Designing a minibinder for a tetratricopeptide repeat protein

Our target is a tetratricopeptide repeat protein from Geodermatophilaceae, or possibly one domain of it.

Target sequence: MRTQLDMDIVGRLGLEARTPEQQRRAAEQLVAWAAERHPADAVEVTPAALLAEAGEILELLGDHAAASKVYRQAVTAEGTLEPDVRSSLHRTLVSVGELPAARLLAEDVRRSAPEDIGTYAIIGETYEKAGDLREAHRWMNLGLQRFGGPTTDHDSERRALDLILLAIVRRRIRRALGLSPDAIDRLADRTVRSRRRTAAER

Starting binder, 75 residues: MTLAELKAEIEERLKQGPPDAEQVFRFARQAKRVYEREYRKAKSEEAKREARELYLAILELLRSAYAETLEESDE

The site is mostly helical. It offers nonpolar residues such as Ile122, Leu161, Leu165 and Ile168, acidic ones such as Glu56, Glu125, Asp155 and Glu157, and several arginines. The binder meets it mainly with its second and third helices.

Every structure and every shift in binding here is a computed prediction, unconfirmed by measurement. Each candidate is built on the best design so far, which we call the template.

1. Due to R26L/R37L/L59F, the predicted interaction is undermined. The binder's Arg26 and Arg37 form salt bridges with the target's Glu56 and Asp8; the leucines still touch those acids but cannot pair with their charges. Phe59 keeps the neighbors that leucine had. The lost bridges are a plausible cause, though no change is tested alone.

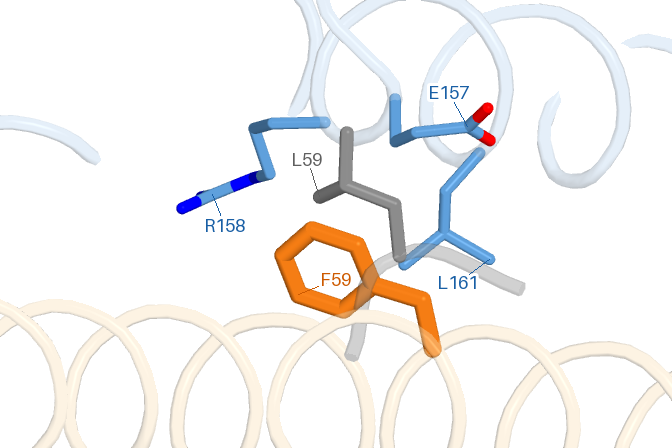
L59F beside the target's Glu157, Arg158 and Leu161, with the old side chain gray, the new one orange and target residues blue. Each close-up shows one of several predicted models, with close polar atoms joined by dashes; some don't hold up in repeat predictions, and the text doesn't count them.

2. In silico, R29K/R33I/E72A should not appreciably alter affinity for the target. The binder's Lys29 rests against the target's Glu82, as arginine did. Ile33 gives up contact with the target's Met7 and Glu44, which apparently matters little, and position 72 has no lasting contact either way. We keep the template.

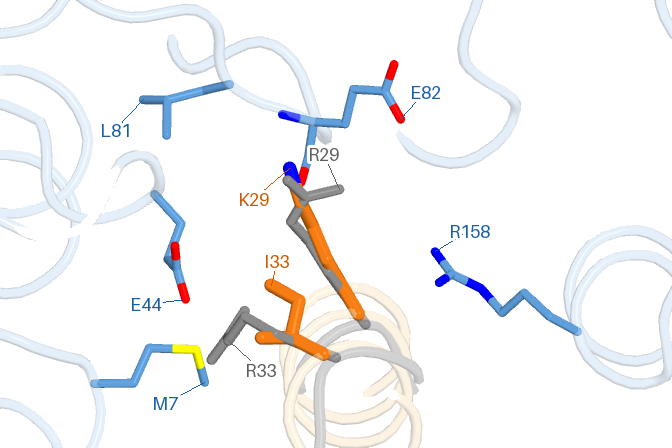
R29K/R33I with the target's Met7, Glu44 and Glu82.

3. The R26Q/L59Y/E71I variant is predicted to lose a great deal of affinity. The binder's neutral Gln26 only grazes the target's Glu56, and the bulkier Tyr59 loses the target's Glu157. Ile71 newly reaches the target's Val192 and Arg196, but that evidently does not compensate.

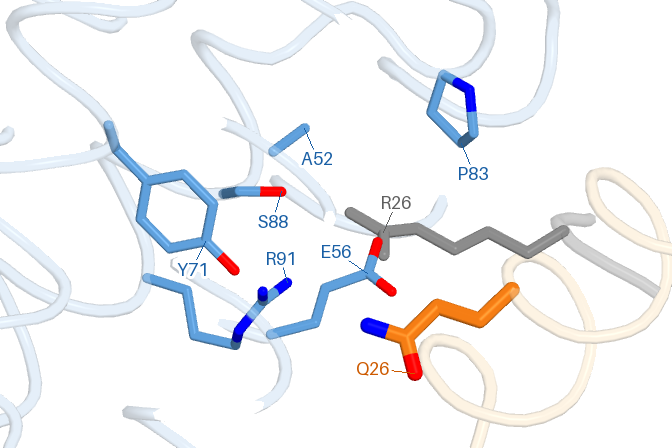
R26Q near the target's Glu56, Ser88 and Arg91.

4. If A21Q/R26E/E71A is applied to the binder, predicted binding goes down sharply. The complex cannot be modelled reliably, so we have no new contacts to read. The binder's Glu26 would face the target's Glu56, making charge repulsion one possible cause.

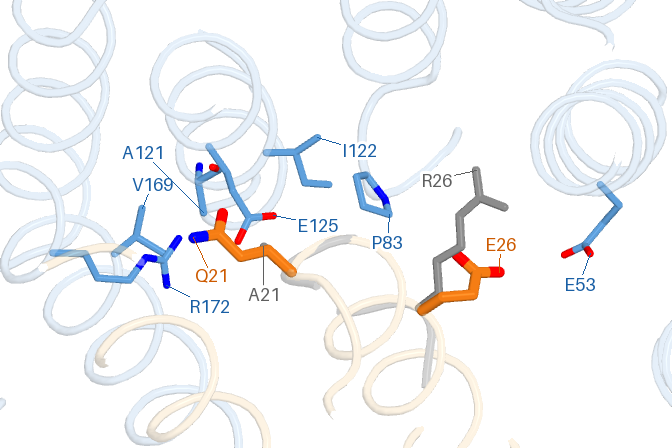
R26E/A21Q laid onto the template's pose, with the target's Glu53, Ile122 and Glu125.

5. In comparison to the template, the binder carrying A21V shows a predicted gain in affinity. Its Ala21 offers a backbone hydrogen bond to the target's Glu125. Valine keeps that bond and also nestles against the target's Ala121, Ile122 and Glu125, so the extra methyl groups probably fill unused space. This candidate becomes the template.

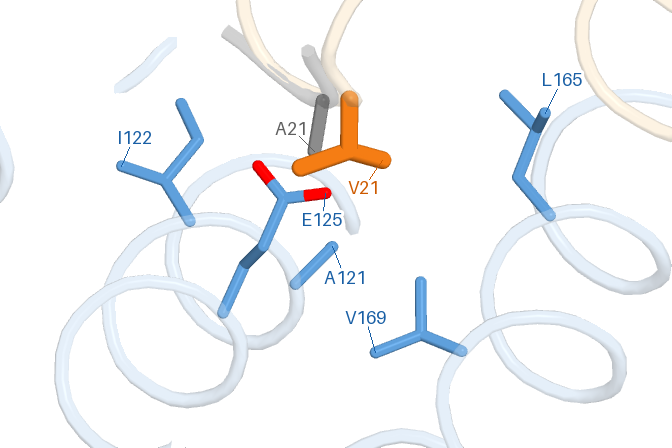
A21V among the target's Ala121, Ile122 and Glu125.

6. Due to V24I, the modelled interaction is undermined. Both side chains lie against the target's Leu165, so the added carbon finds no new partner. Elsewhere, the binder's Leu70 loses the target's Ala188 while its Glu9 regains the target's Leu15. These contacts do not clearly explain the loss.

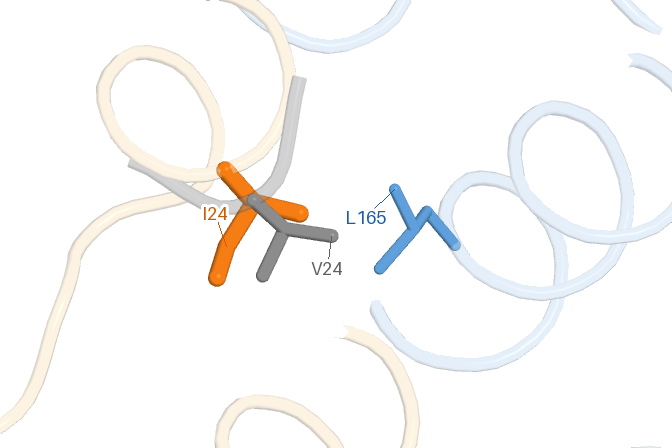
V24I beside the target's Leu165.

7. In silico, R26A/A67I/E71L should greatly lower affinity. The binder's Ile67 sits more closely against the target's Ile168, Val192 and Arg195 than alanine did. However, Ala26 loses the salt bridge to the target's Glu56, and Leu71 loses the one that Glu71 makes with the target's Arg195 in this template. Added nonpolar contact seems a poor exchange for those charge pairs.

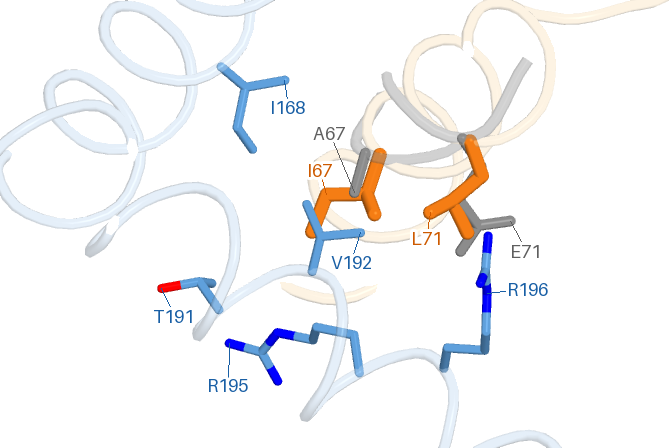
E71L/A67I with the target's Ile168, Val192, Arg195 and Arg196.

8. The R29K variant is expected to keep roughly the template's affinity. The binder's Arg29 now only brushes the target's Glu82 and Arg158. Lysine keeps the positive charge and adds a hydrogen bond to the Glu82 backbone, with no evident benefit. The template stays.

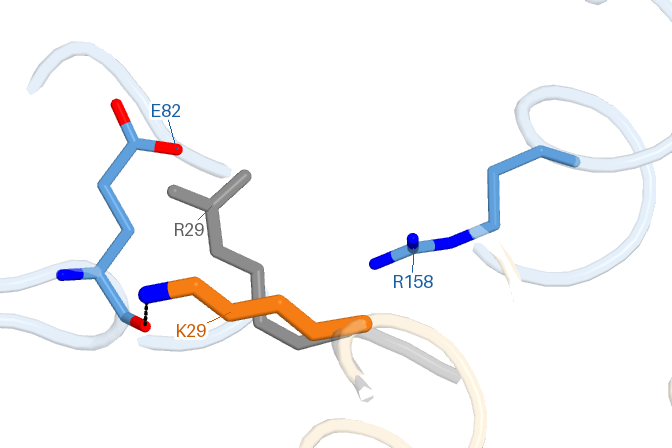
R29K near the target's Glu82 and Arg158.

9. If S73M is applied to the binder, predicted binding stays about flat. Serine, in the binder's tail, skims the target's Arg172 and Arg175, whereas methionine lies along them. Contact from a presumably mobile tail may be worth little, and we leave the change behind.

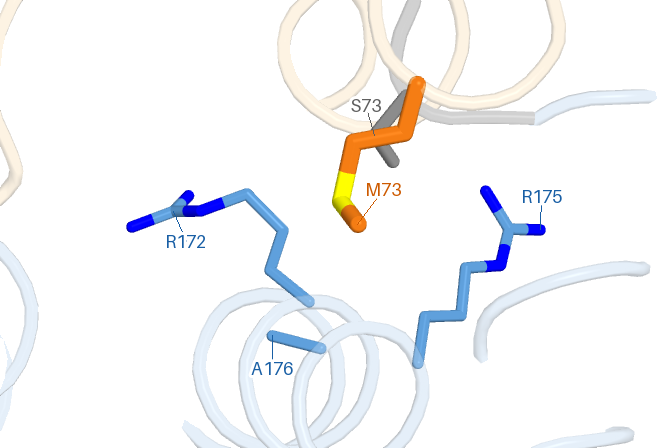
S73M beside the target's Arg172 and Arg175.

10. In comparison to the template, the binder carrying A28G shows a large predicted loss of affinity. Its Ala28 presses against the target's Arg158 and makes a backbone hydrogen bond to it; glycine hardly reaches that residue. The binder's Lys32, Tyr55 and Leu59 also lose close contact around the target's Asp155 and Glu157. Removing one methyl group probably unsettles the whole patch, and glycine also tends to destabilize helices.

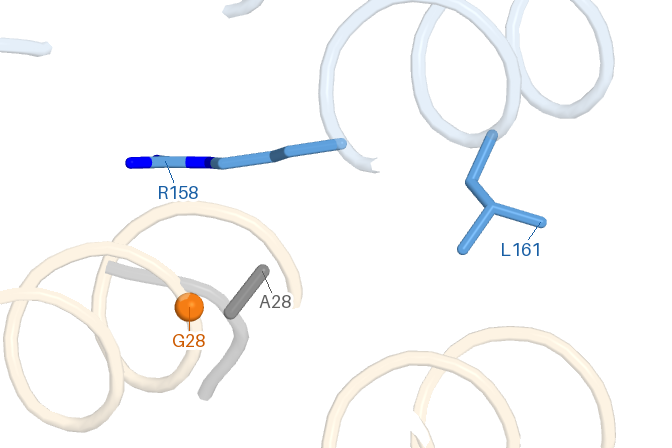
A28G with the target's Arg158 and Leu161.

11. Due to V24N/L59Q/E71D, the predicted interaction is severely undermined, and no dependable model of the complex emerges. In the template, the binder's Val24 covers the target's Leu165, and Leu59 touches the target's Glu157, Arg158 and Leu161. Polar amides would suit those leucines poorly, and the shorter Asp71 might miss the target's Arg195, but these are inferences.

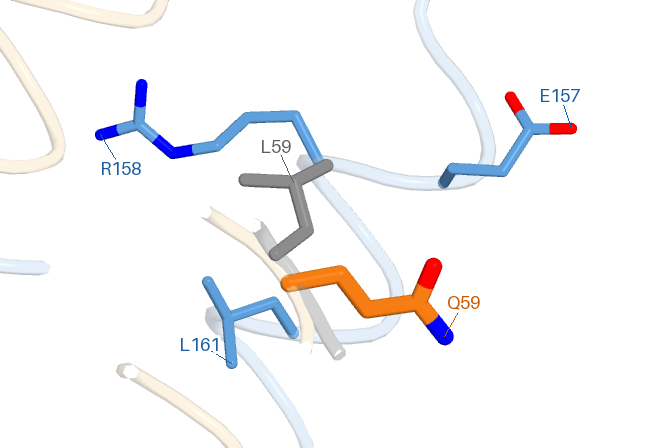
L59Q laid onto the template's pose, with the target's Glu157, Arg158 and Leu161.

12. In silico, R29H should leave affinity about where it is. Like arginine, histidine makes only glancing contact with the target's Glu82 and Arg158. With lysine also tolerated, binder position 29 looks peripheral. The template is unchanged.

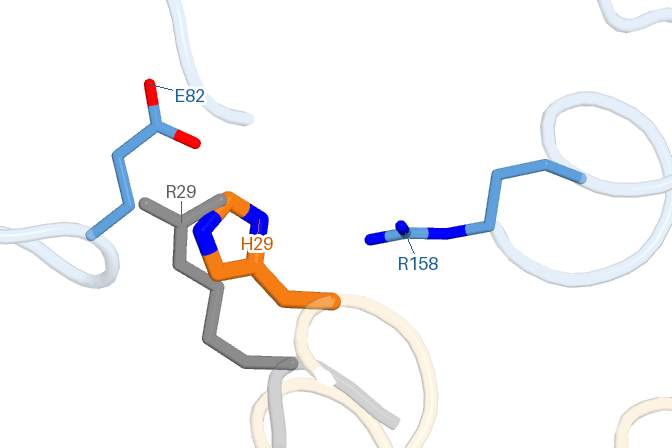
R29H near the target's Glu82 and Arg158.

13. The F25L/R33I/Y66F variant is predicted to gain affinity. At binder position 25, leucine keeps the target's Gly118 and Leu165, gives up Ile117, Ala121 and Asp162, and picks up Ile122. The binder's Phe66 loses tyrosine's hydrogen bonds to the target's Glu125 and Arg172 but still covers Leu165, Ile168 and Val169. Position 33 stays out of contact. A better nonpolar fit may be responsible, though we cannot credit any single change. All three enter the template.

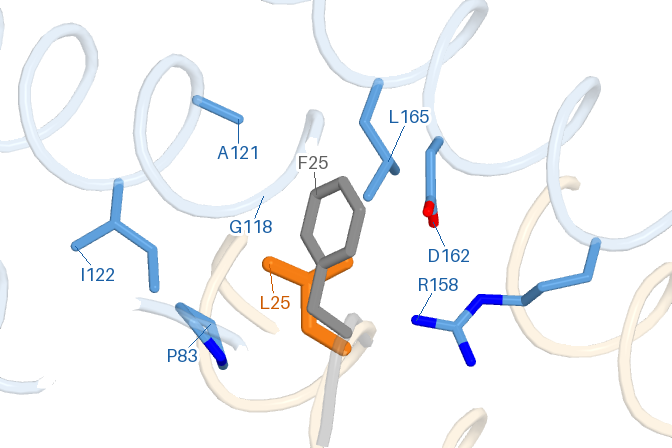
F25L among the target's Gly118, Ala121, Ile122, Asp162 and Leu165.

14. If V21A/F66Y/S73N is applied to the binder, predicted binding goes down. Its Tyr66 restores the hydrogen bonds to the target's Glu125 and Arg172. But Ala21 surrenders valine's contacts with the target's Ala121 and Ile122, and Asn73 loses the hydrogen bond that serine now makes to the target's Arg175. The result agrees with candidate 5 on the value of valine.

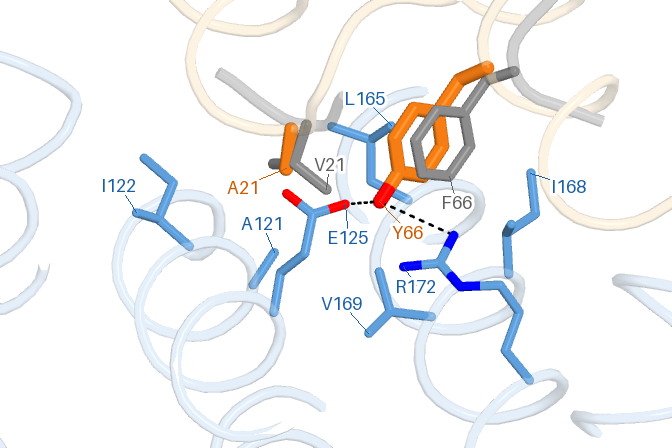
F66Y/V21A with the target's Ile122, Glu125, Leu165 and Arg172.

15. In comparison to the template, the binder carrying R52K/Y55N/L59R shows a large loss of predicted affinity. Its Lys52, though still positive, fails to keep arginine's salt bridge to the target's Glu157. The short Asn55 loses tyrosine's hydrogen bond and close contact with the target's Asp155, and Arg59 only grazes the surface where leucine sat. Reach and shape appear to matter here, beyond charge alone.

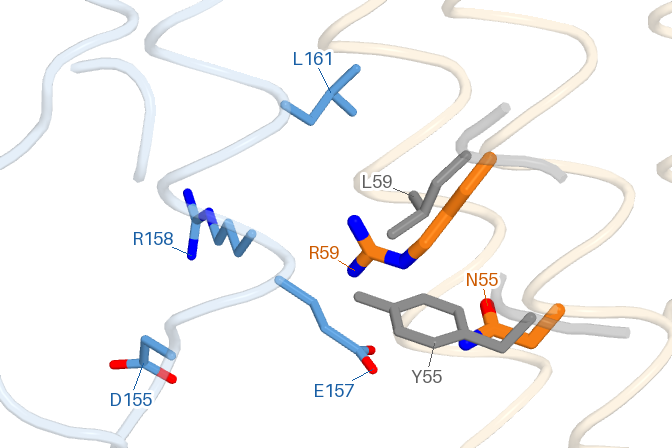
L59R/Y55N with the target's Asp155, Glu157, Arg158 and Leu161.

16. Due to R26Y, the predicted interaction is essentially undisturbed. The binder loses its salt bridge to the target's Glu56, but tyrosine leans on the target's Leu15 and hydrogen bonds to Glu53. The bridge therefore seems replaceable when other contacts stand in, which cautions us against blaming position 26 alone for earlier losses. The template keeps arginine.

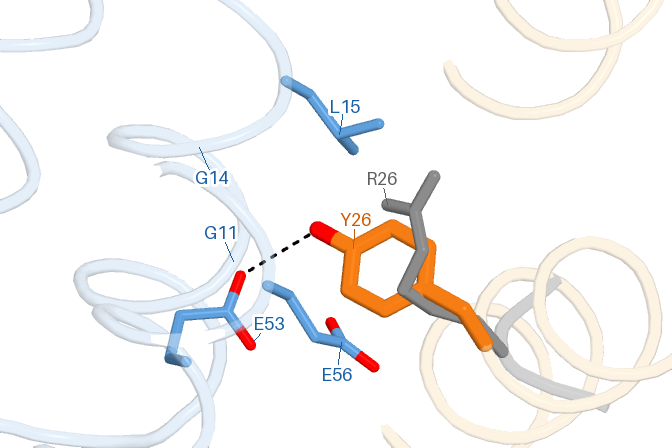
R26Y with the target's Leu15, Glu53 and Glu56.

17. In silico, V21M/L25Q/E71W should lower affinity. The binder's Met21 keeps valine's partners and adds the target's Leu165, while Gln25 leaves Leu165 and hydrogen bonds to the target's Arg158 and Asp162. Trp71 touches the target's Val192 and Arg196 but forfeits the salt bridge to Arg195. That loss, or the cost of burying a polar amide, may outweigh the new contacts.

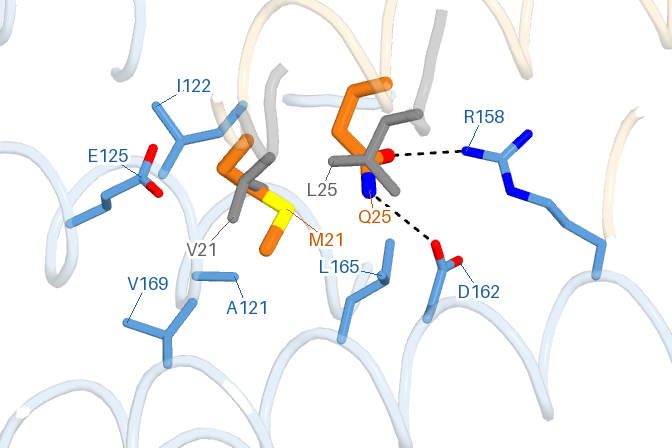
L25Q/V21M with the target's Ile122, Arg158, Asp162 and Leu165.

The best design is candidate 13, which carries A21V/F25L/R33I/Y66F. It is predicted to bind far better than the starting design, and its interface is modelled with confidence.

Final binder: MTLAELKAEIEERLKQGPPDVEQVLRFARQAKIVYEREYRKAKSEEAKREARELYLAILELLRSAFAETLEESDE

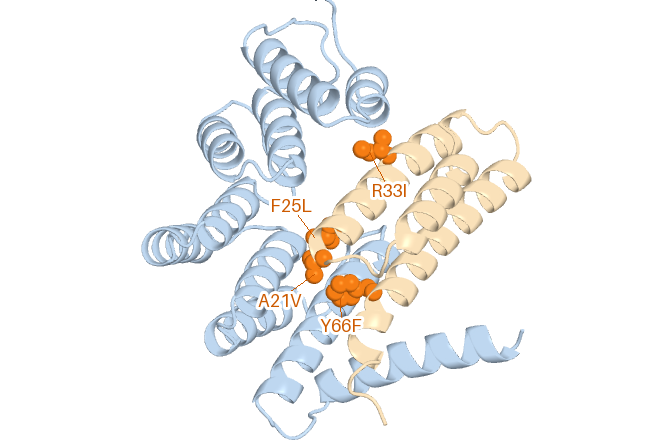
The final complex, with the target pale blue, the binder pale orange and the side chains that differ from the start as orange spheres.

So what does this target want? The predictions favor a well-fitted nonpolar center. On the binder, that means valine at 21 against the target's Ala121 and Ile122, valine at 24 and leucine at 25 around the target's Leu165, and phenylalanine at 66 over the target's Leu165, Ile168 and Val169. The evidence for 25 and 66 comes only from combined changes. Alanine at 28 and leucine at 59 sit against the target's Arg158.

Around that center, the predictions favor keeping polar partners: the binder's Arg52 for the target's Glu157, Tyr55 for Asp155, Arg37 for Asp8 and Glu71 for Arg195, although none was changed alone. Binder position 26 accepts arginine or tyrosine, and positions 29, 33 and 72 appear tolerant.

They argue against glycine at 28 and isoleucine at 24 and, less directly, against an acid at 26, polar residues in the center, or replacing Leu59. Extra contacts alone do not promise a predicted gain, especially when they cost a salt bridge.